The target is an Imm33-like domain-containing protein from Gammaproteobacteria.

Target sequence: MQNADRSLPSAQQKQTCDKHQLTPHPPEEMVAIALDTLQNSPIYGTRISLPENGTISWFIHCGEHSAESGFYQALHTHHLAETLPEVVPYLFLPEGTKFIIDRTGYEDIWTYETE

Starting antibody Fv, with each chain numbered sequentially: VH: EVQLVQSGAEVKKPGASVKVSCKASGYTFTSHDMYWVRQAPGQGLEWIGEIIVFLGITNFNEKFKSRATLTVDTSTSTAYLELSSLRSEDTAVYYCARFPLAPYWGQGTLVTVSS VL: DIQMTQSPSSLSASVGDRVTITCKASQNVLKRLAWFQQKPGKAPKGLIYSASYLQSGVPSRFSGSGSGTDFTLTISSLQPEDFATYYCQQRKRSPVTFGQGTKVEIK

Folding the sequences together gives this model.
């Protein structure tokens, strides 16, 4: 059942939202991800409120950020399971959420936007 | 070494605006967010707002939302707070502070509002 | 808004004493709590972040504990340079809020 119901979180995605007392919100089809950074730590995610004509809310990079043009690439959200599986549990965190995680179990999740 | 160096003290009349700068060094400026906090004489700390540096997205305490503007210049690693329609109760020391993870604070900028 | 309440509002202690300051959040902030030290006329200085992580350069006599709504800053052996006001801060939800502060005086 590939992508058939992106509106429903997995058990792990729901557990992540519940642990942080946040209502699950389905991700868009695409994320912005810095593909050249995937080997670095920690892993950062920022979910913005979609702009009026926007199709991407998630911005993901690893290690240091760069302001260089082309730092982020668009990736189908479904491909994250192969590309950066560590972020998959967090994809249903709502707009206005940030996370920092690493591969040793560190986890820091907060909201920066009032509802 | 992380350093946040703020602009000098200001004296303003009621109704004026003030712009405080905060120059960052010792870390990748776009990897962290900038908070602005103030402290009136003899009082506690009051959060004004934040800017997500790499996106330029701001979030404000409702108390300040109509009068405060937060911006960044990534080419100079400098954050700015502008506060308009000043009143005597805006007399305070204004701080920038880097988040998340270990917080680092600027030295503060005294803004005095008097007739 | 999440209210942060510190106890006590002030205290006096002797050098070598164990000092404990508490911070209570009106809502669950998980571990999104920081502790700051502020000396008169100076900027706040970070001590503890994420409830229990000691900031680099901070003496090991400082420690933080807690999760959820109840948090503690402990100074295991008070030193003369620890005279200051201490603040807690939550960053779990906007707006970011601070405790009212705890003034520590050395006898």
């Amino acid at each position: 059942m590939q992508n058939a119901d992106r509106s429903l979180p997995s058990a792990q995605q729901k557990q992540t939202c519940d642990k942080h007392q946040l209502t699950p919100h389905p991700p868009e089809e695409m994320v912005a991800i810095a593909l050249d950074t995937l080997q670095n730590s920690p892993i950062y995610g920022t979910r913005i409120s979609l702009p009026e004509n926007g199709t991407i809310s998630w911005f993901i990079h690893c290690g240091e950020h760069s302001a260089e043009s082309g730092f982020y690439q668009a990736l189908h959200t479904h491909h994250l399971a192969e590309t950066l599986p560590e972020v998959v549990p967090y994809l249903f965190l709502p707009e206005g959420t940030k996370f920092i995680i690493d591969r040793t179990g560190y986890e820091d999740i907060w909201t920066y936007e009032t509802e | 070494e992380v350093q946040l160096v703020q602009s000098g003290a200001e004296v303003k009349k009621p109704g004026a605006s003030v712009k405080v700068s905060c120059k960052a060094s010792g870390y990748t400026f776009t990897s962290h967010d900038m908070y602005w906090v103030r402290q009136a004489p003899g009082q506690g700390l009051e959060w004004i707002g934040e800017i997500i540096v790499f996106l330029g997205i701001t979030n404000f305490n409702e108390k300040f939302k109509s009068r405060a503007t937060l911006t960044v210049d990534t080419s100079t690693s400098t954050a700015y707070l502008e506060l308009s329609s000043l009143r005597s109760e805006d007399t305070a020391v204004y701080y920038c502070a880097r988040f998340p993870l270990a917080p680092y604070w600027g030295q503060g900028t005294l803004v005095t509002v008097s007739s | 808004d999440i209210q942060m309440t510190q106890s006590p509002s002030s205290l006096s202690a002797s050098v070598g004493d164990r000092v404990t300051i508490t911070c209570k959040a009106s809502q669950n902030v998980l571990k999104r709590l920081a502790w700051f030290q502020q000396k008169p006329g100076k900027a706040p200085k970070g001590l503890i972040y994420s409830a229990s992580y000691l900031q680099s350069g901070v003496p090991s006599r400082f420690s933080g504990s807690g999760s959820g709504t109840d948090f503690t800053l402990t100074i295991s052996s008070l030193q003369p340079e620890d005279f200051a006001t201490y603040y807690c801060q939550q960053r779990k939800r906007s707006p970011v809020t601070f405790g009212q502060g705890t003034k520590v005086e050395i006898k």

All structures and binding outcomes here were predicted by computation rather than measured.

Round 1 tried light-chain S94R. This CDR-L3 serine only grazed the target's T111–T114 stretch. As far as binding goes, the mutation was predicted to be very detrimental. No reliable bound arrangement emerged, so one can only infer that a long, charged side chain fitted poorly there.

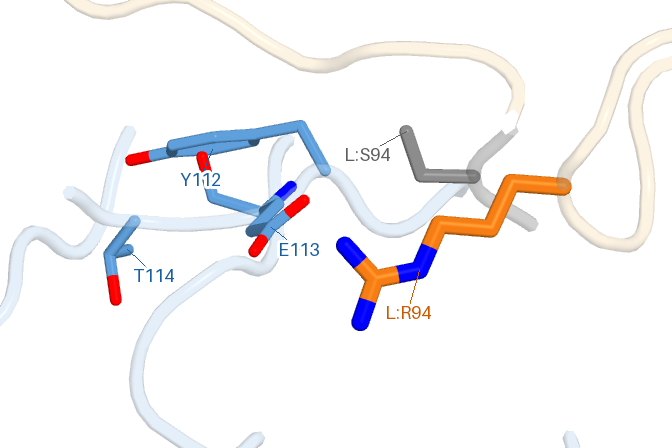
Light-chain S94R near target Y112, E113 and T114, with the old side chain gray, the new one orange and target residues blue. In every panel, a dashed line is a polar contact in that particular model; only those that persist from model to model count as bonds in the text.

Round 2 paired heavy-chain F54N with light-chain Y53W. F54, in CDR-H2, lay against target F59, H65 and Y72, and Y53, in CDR-L2, against target Y106. It would seem that the pair left predicted affinity far lower. The complex could not be modelled with confidence. Losing a ring from an aromatic cluster is a plausible cause, though the bulkier tryptophan may have contributed.

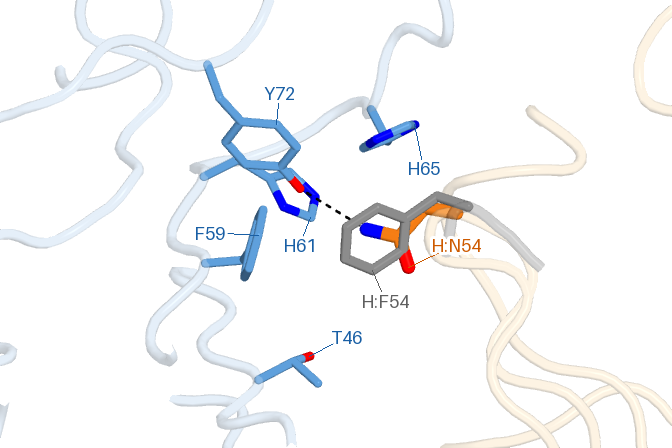
Heavy-chain F54N among target F59, H65 and Y72.

Round 3 tried heavy-chain T30H/F54R. T30, in CDR-H1, hydrogen-bonded to and rested on target H65, part of the cluster around F54. As a variant of the best design so far, this was a much weaker predicted binder. Its placement was uncertain too. Arginine may suit that aromatic patch poorly, but both mutations disturbed partners of H65.

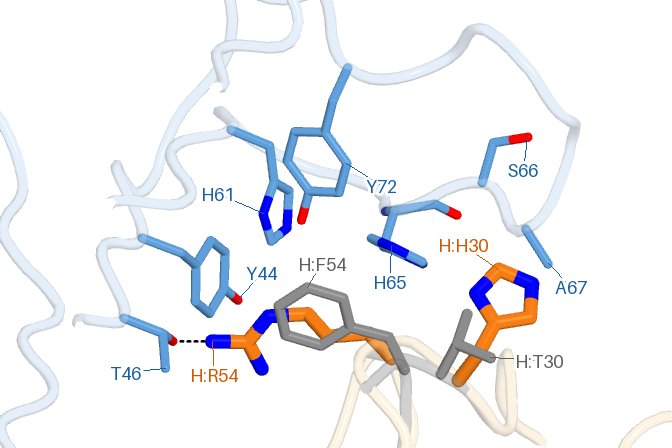
Heavy-chain T30H/F54R near target H65 and Y72.

Round 4 combined heavy-chain T30Q with light-chain S94G, replacing the threonine bonded to target H65 and the serine skimming target T111–T114. The predicted verdict was a roughly equivalent binder. Q30 still leaned on H65, without the hydrogen bond, and G94 made only faint contact. Light-chain P95 gained packing on target T114, while a hydrogen bond to target Y112 and packing on target Y106 were lost. These changes may have offset one another.

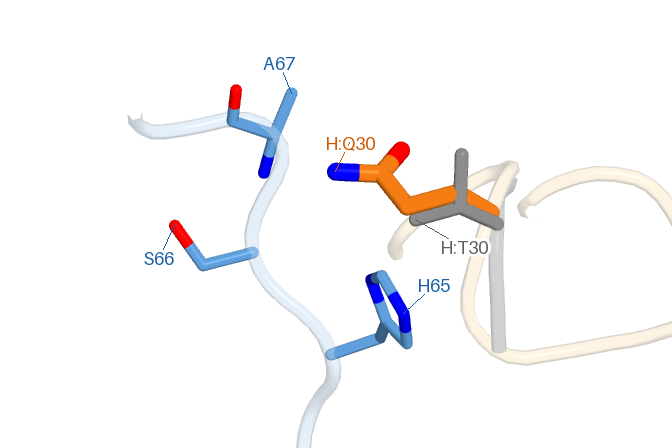
Heavy-chain T30Q beside target H65, S66 and A67.

Round 5 tried heavy-chain D33S/I52L. D33, in CDR-H1, formed a salt bridge with target K98, and I52, in CDR-H2, sat against target Y112. With these mutations, the modelled complex seemed far more loosely bound. No dependable structure resulted. Serine cannot balance the lysine's charge, and leucine branches differently from isoleucine, so either could have been responsible.

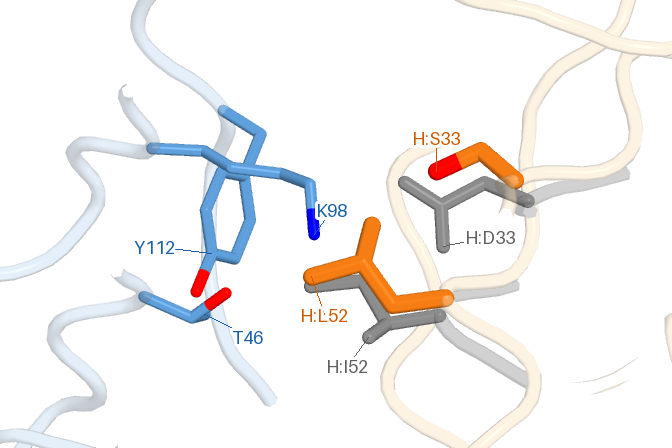
Heavy-chain D33S/I52L near target K98 and Y112.

Round 6 tried light-chain S52D/K92H. S52, in CDR-L2, had no consistent target contact, while K92, in CDR-L3, shared a backbone hydrogen bond with target T111. The predicted interface was likely better than that of the best design so far, and both mutations were kept. D52 still made no consistent contact, and H92 lightly brushed target H20, I109, W110 and T111. These contacts do not explain the gain.

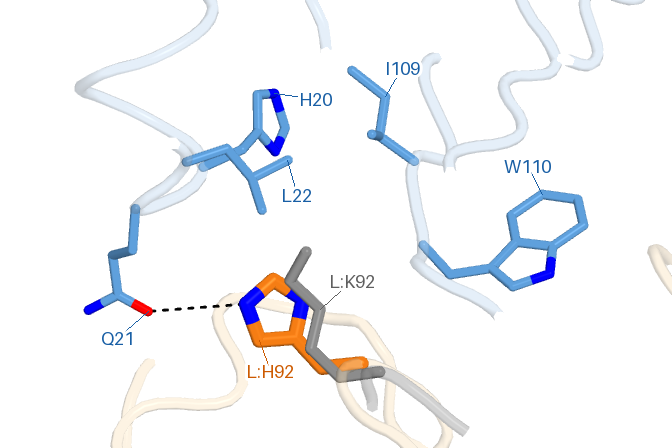
Light-chain K92H near target H20, I109 and W110.

Round 7 tried heavy-chain P100A. This CDR-H3 proline was nestled against target I100 and W110. For target binding, the mutation was predicted to be highly beneficial, and it was carried forward. Alanine itself made only slight contact, and light-chain R32 lost packing on target I109. However, heavy-chain D33 now packed against target K98, and light-chain S94 gained backbone hydrogen bonds to target T111. Removing the rigid ring may have let the surrounding loops settle more favorably.

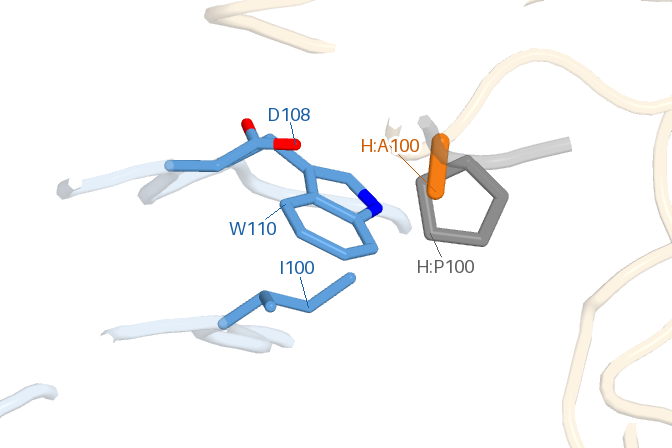
Heavy-chain P100A near target I100, D108 and W110.

Round 8 combined heavy-chain I57V with light-chain S94E. I57, in CDR-H2, contacted target I48, while S94 now bonded to target T111 and lay against Y112. The pair appeared to leave predicted affinity much lower. The shorter valine no longer reached I48, and E94 lost the T111 bonds. Light-chain H92 also lost contacts with target H20 and I109. New contacts with target Y44 and Y106 apparently could not make up for this.

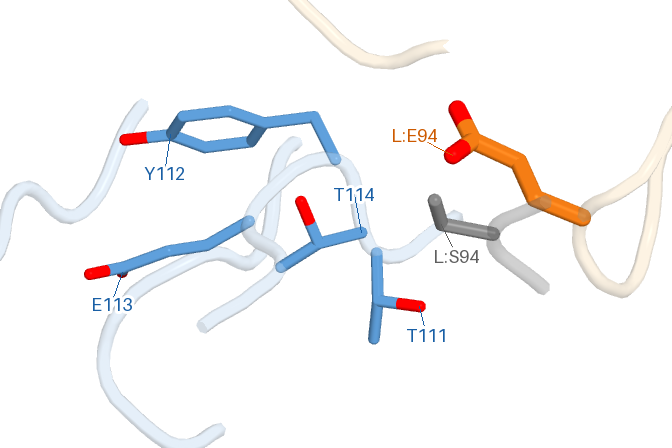
Light-chain S94E beside target T111–T114.

Round 9 tried light-chain R93S/S94Q. R93, in CDR-L3, hydrogen-bonded to the backbone of target H20, rested on T111 and formed a salt bridge with E115, while S94 held target T111 and Y112. This variant was a weaker predicted binder than the best design so far. S93 made no lasting contact, Q94 made only glancing ones, and heavy-chain N59 let go of target Y112. Despite some new heavy-chain contacts, the hold on the target's C-terminal stretch probably suffered.

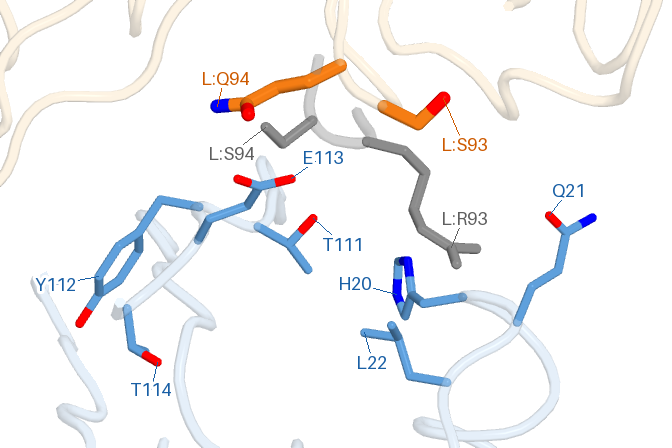
Light-chain R93S/S94Q near target H20, T111, Y112 and E113.

Round 10 tried heavy-chain N59F. This CDR-H2 asparagine lay against target Y112 and hydrogen-bonded to its backbone. The verdict from the prediction was a severely impaired binder. Phenylalanine packed on target Y112 and E113 but could not supply that bond, and light-chain S94 lost a bond to target T111. An exposed backbone needs polar partners, which extra hydrophobic contact seemingly could not replace.

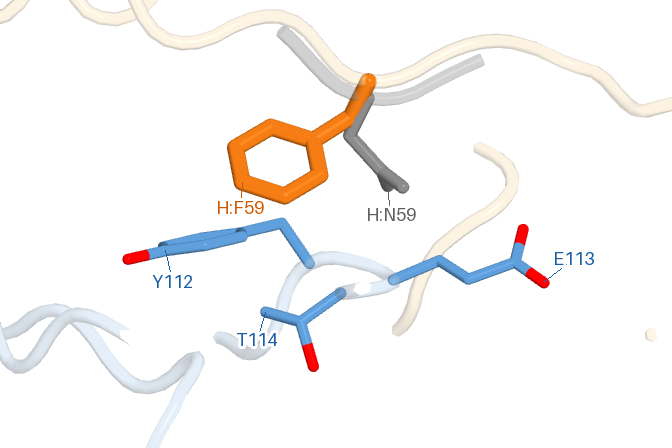
Heavy-chain N59F beside target Y112, E113 and T114.

Round 11 tried light-chain Y53R, at a tyrosine that by then only brushed target Y106. With it, the modelled complex seemed about as tightly bound, and the mutation was not kept. Arginine lay against Y106, as its flat guanidinium group often does with rings, and light-chain R32 regained packing on target I109. The added contact apparently counted for little.

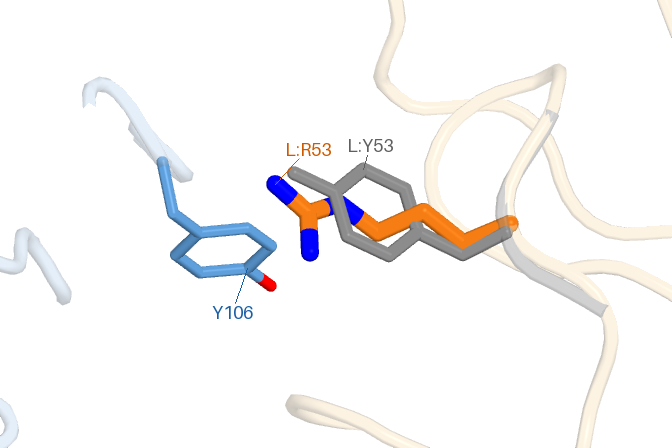
Light-chain Y53R beside target Y106.

Round 12 tried light-chain R93N, replacing the arginine that linked target H20, T111 and E115. The predicted interface was likely worse than that of the best design so far. Asparagine hydrogen-bonded to T111 but lost the other links, and light-chain L30 came away from target K19. Like serine earlier, it probably lacked the reach and charge to span these residues.

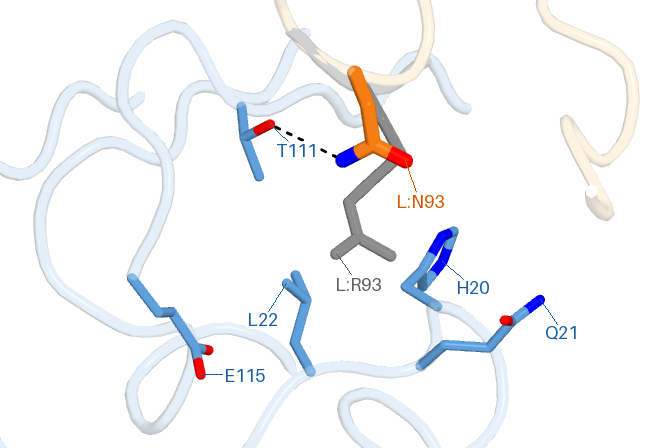
Light-chain R93N among target H20, T111 and E115.

Round 13 combined heavy-chain F54L with light-chain R32K. F54 lay against target T46, F59, H65 and Y72, and R32, in CDR-L1, packed and formed a salt bridge with target D108. In terms of binding, the pair was predicted to be strongly detrimental. Of the ring's partners, leucine retained only H65. K32 shifted to target H20 and I109, while light-chain H92 lost its bonds to target I109 and T111. Both lost aromatic packing and a disturbed CDR-L3 are plausible causes.

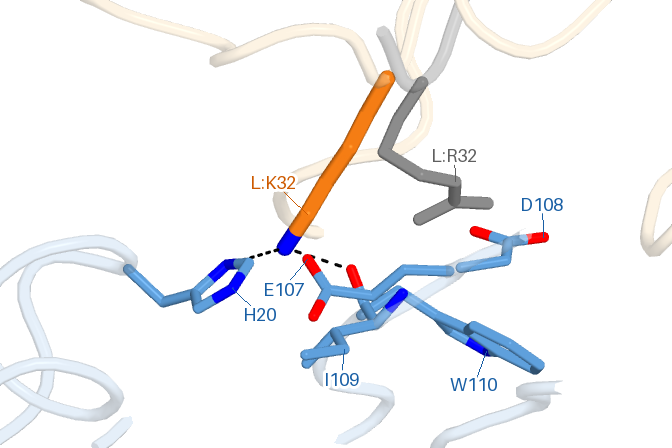
Light-chain R32K near target H20, D108 and I109.

Round 14 tried heavy-chain F54S/L101F. F54 occupied its aromatic cluster, and L101, in CDR-H3, contacted target I100 and Y106. It would seem that these mutations left predicted affinity far lower. F101 kept both of leucine's partners, whereas S54 packed only on target H65. That points toward position 54, although neither mutation was tested alone.

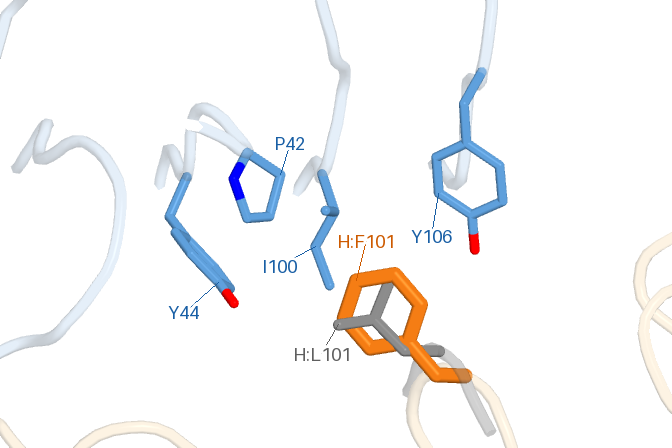
Heavy-chain L101F near target I100 and Y106.

Round 15 tried heavy-chain S31E, at a CDR-H1 serine bonded to the backbone of target H65. The variant was predicted to bind about as effectively as the best design so far, which stayed unchanged. Glutamate kept that bond, added one to target Y44, and packed on both residues. The cost of drawing a carboxylate out of water may have cancelled the gain.

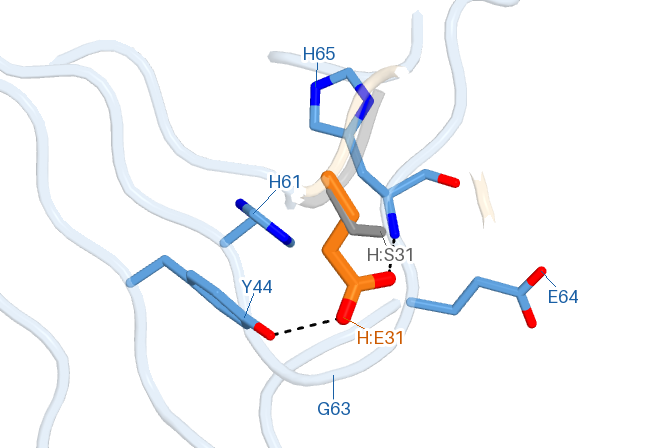
Heavy-chain S31E near target Y44, E64 and H65.

Round 16 tried heavy-chain S31R/F54E, changing the serine bonded to target H65 and the ring beside it. The predicted verdict was a greatly impaired binder. No trustworthy complex emerged. A carboxylate in the aromatic patch is a likely culprit, though the arginine cannot be ruled out.

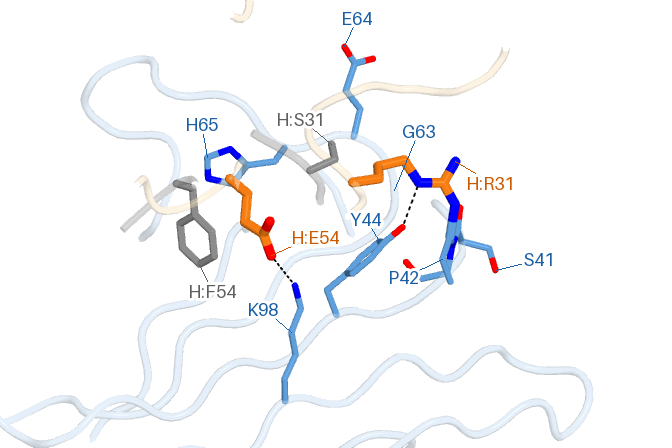
Heavy-chain S31R/F54E near target Y44, E64 and H65.

Round 17 tried light-chain L30S/R32A, both in CDR-L1. L30 rested on target K19 and H20, and R32 formed the salt bridge with target D108. With this pair, the modelled complex seemed more tightly bound, and both mutations were kept. S30 hydrogen-bonded to H20, A32 only grazed D108, and light-chain Y49 and S50 gained packing on target Y106. Smaller side chains may have let the light chain sit closer, though neither can be credited separately.

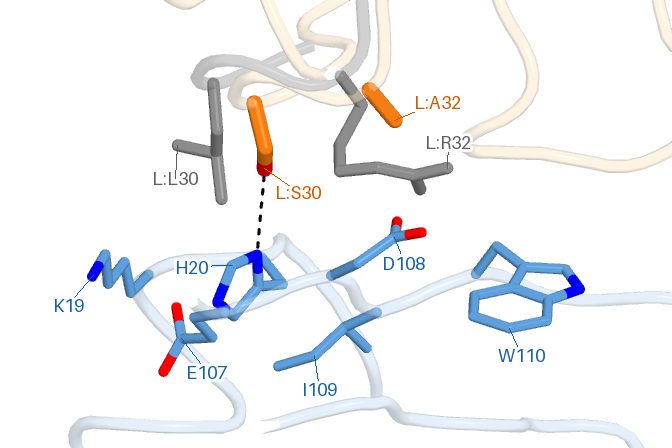
Light-chain L30S/R32A near target K19, H20 and D108.

The best design overall carried heavy-chain P100A and light-chain L30S/R32A/S52D/K92H. It was predicted to bind far better than the starting antibody, with a confidently modelled interface in which light-chain R91 formed a salt bridge with target D108.

Final sequence: VH: EVQLVQSGAEVKKPGASVKVSCKASGYTFTSHDMYWVRQAPGQGLEWIGEIIVFLGITNFNEKFKSRATLTVDTSTSTAYLELSSLRSEDTAVYYCARFALAPYWGQGTLVTVSS VL: DIQMTQSPSSLSASVGDRVTITCKASQNVSKALAWFQQKPGKAPKGLIYSADYLQSGVPSRFSGSGSGTDFTLTISSLQPEDFATYYCQQRHRSPVTFGQGTKVEIK

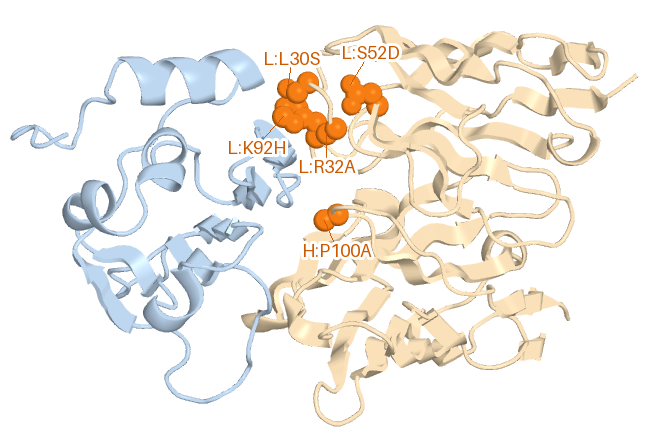
The final complex, with the target pale blue, the binder pale orange and side chains that differ from the start as orange spheres.

On the heavy chain, the predictions favor phenylalanine at 54, against target F59, H65 and Y72. Every variant replacing it fared far worse, although each carried a second mutation. They also favor asparagine at 59 for the backbone of target Y112, and alanine over proline at 100, beside target W110. Less directly, they support keeping D33 opposite target K98, and hydrophobic I52, I57 and L101 against target Y112, I48 and I100/Y106 respectively.

On the light chain, they favor a long, positive arginine at 93 and a small residue at 94, where serine bonded to target T111. H92, which ended up bonded to target H20, I109 and T111, came with a predicted gain shared with D52. The small pair S30/A32 was also favored near target H20 and D108.

The predictions argue against long side chains at light-chain 94, short ones at light-chain 93, and trading backbone hydrogen bonds for hydrophobic bulk. Extra contacts alone, as with heavy-chain S31E and light-chain Y53R, brought no predicted benefit.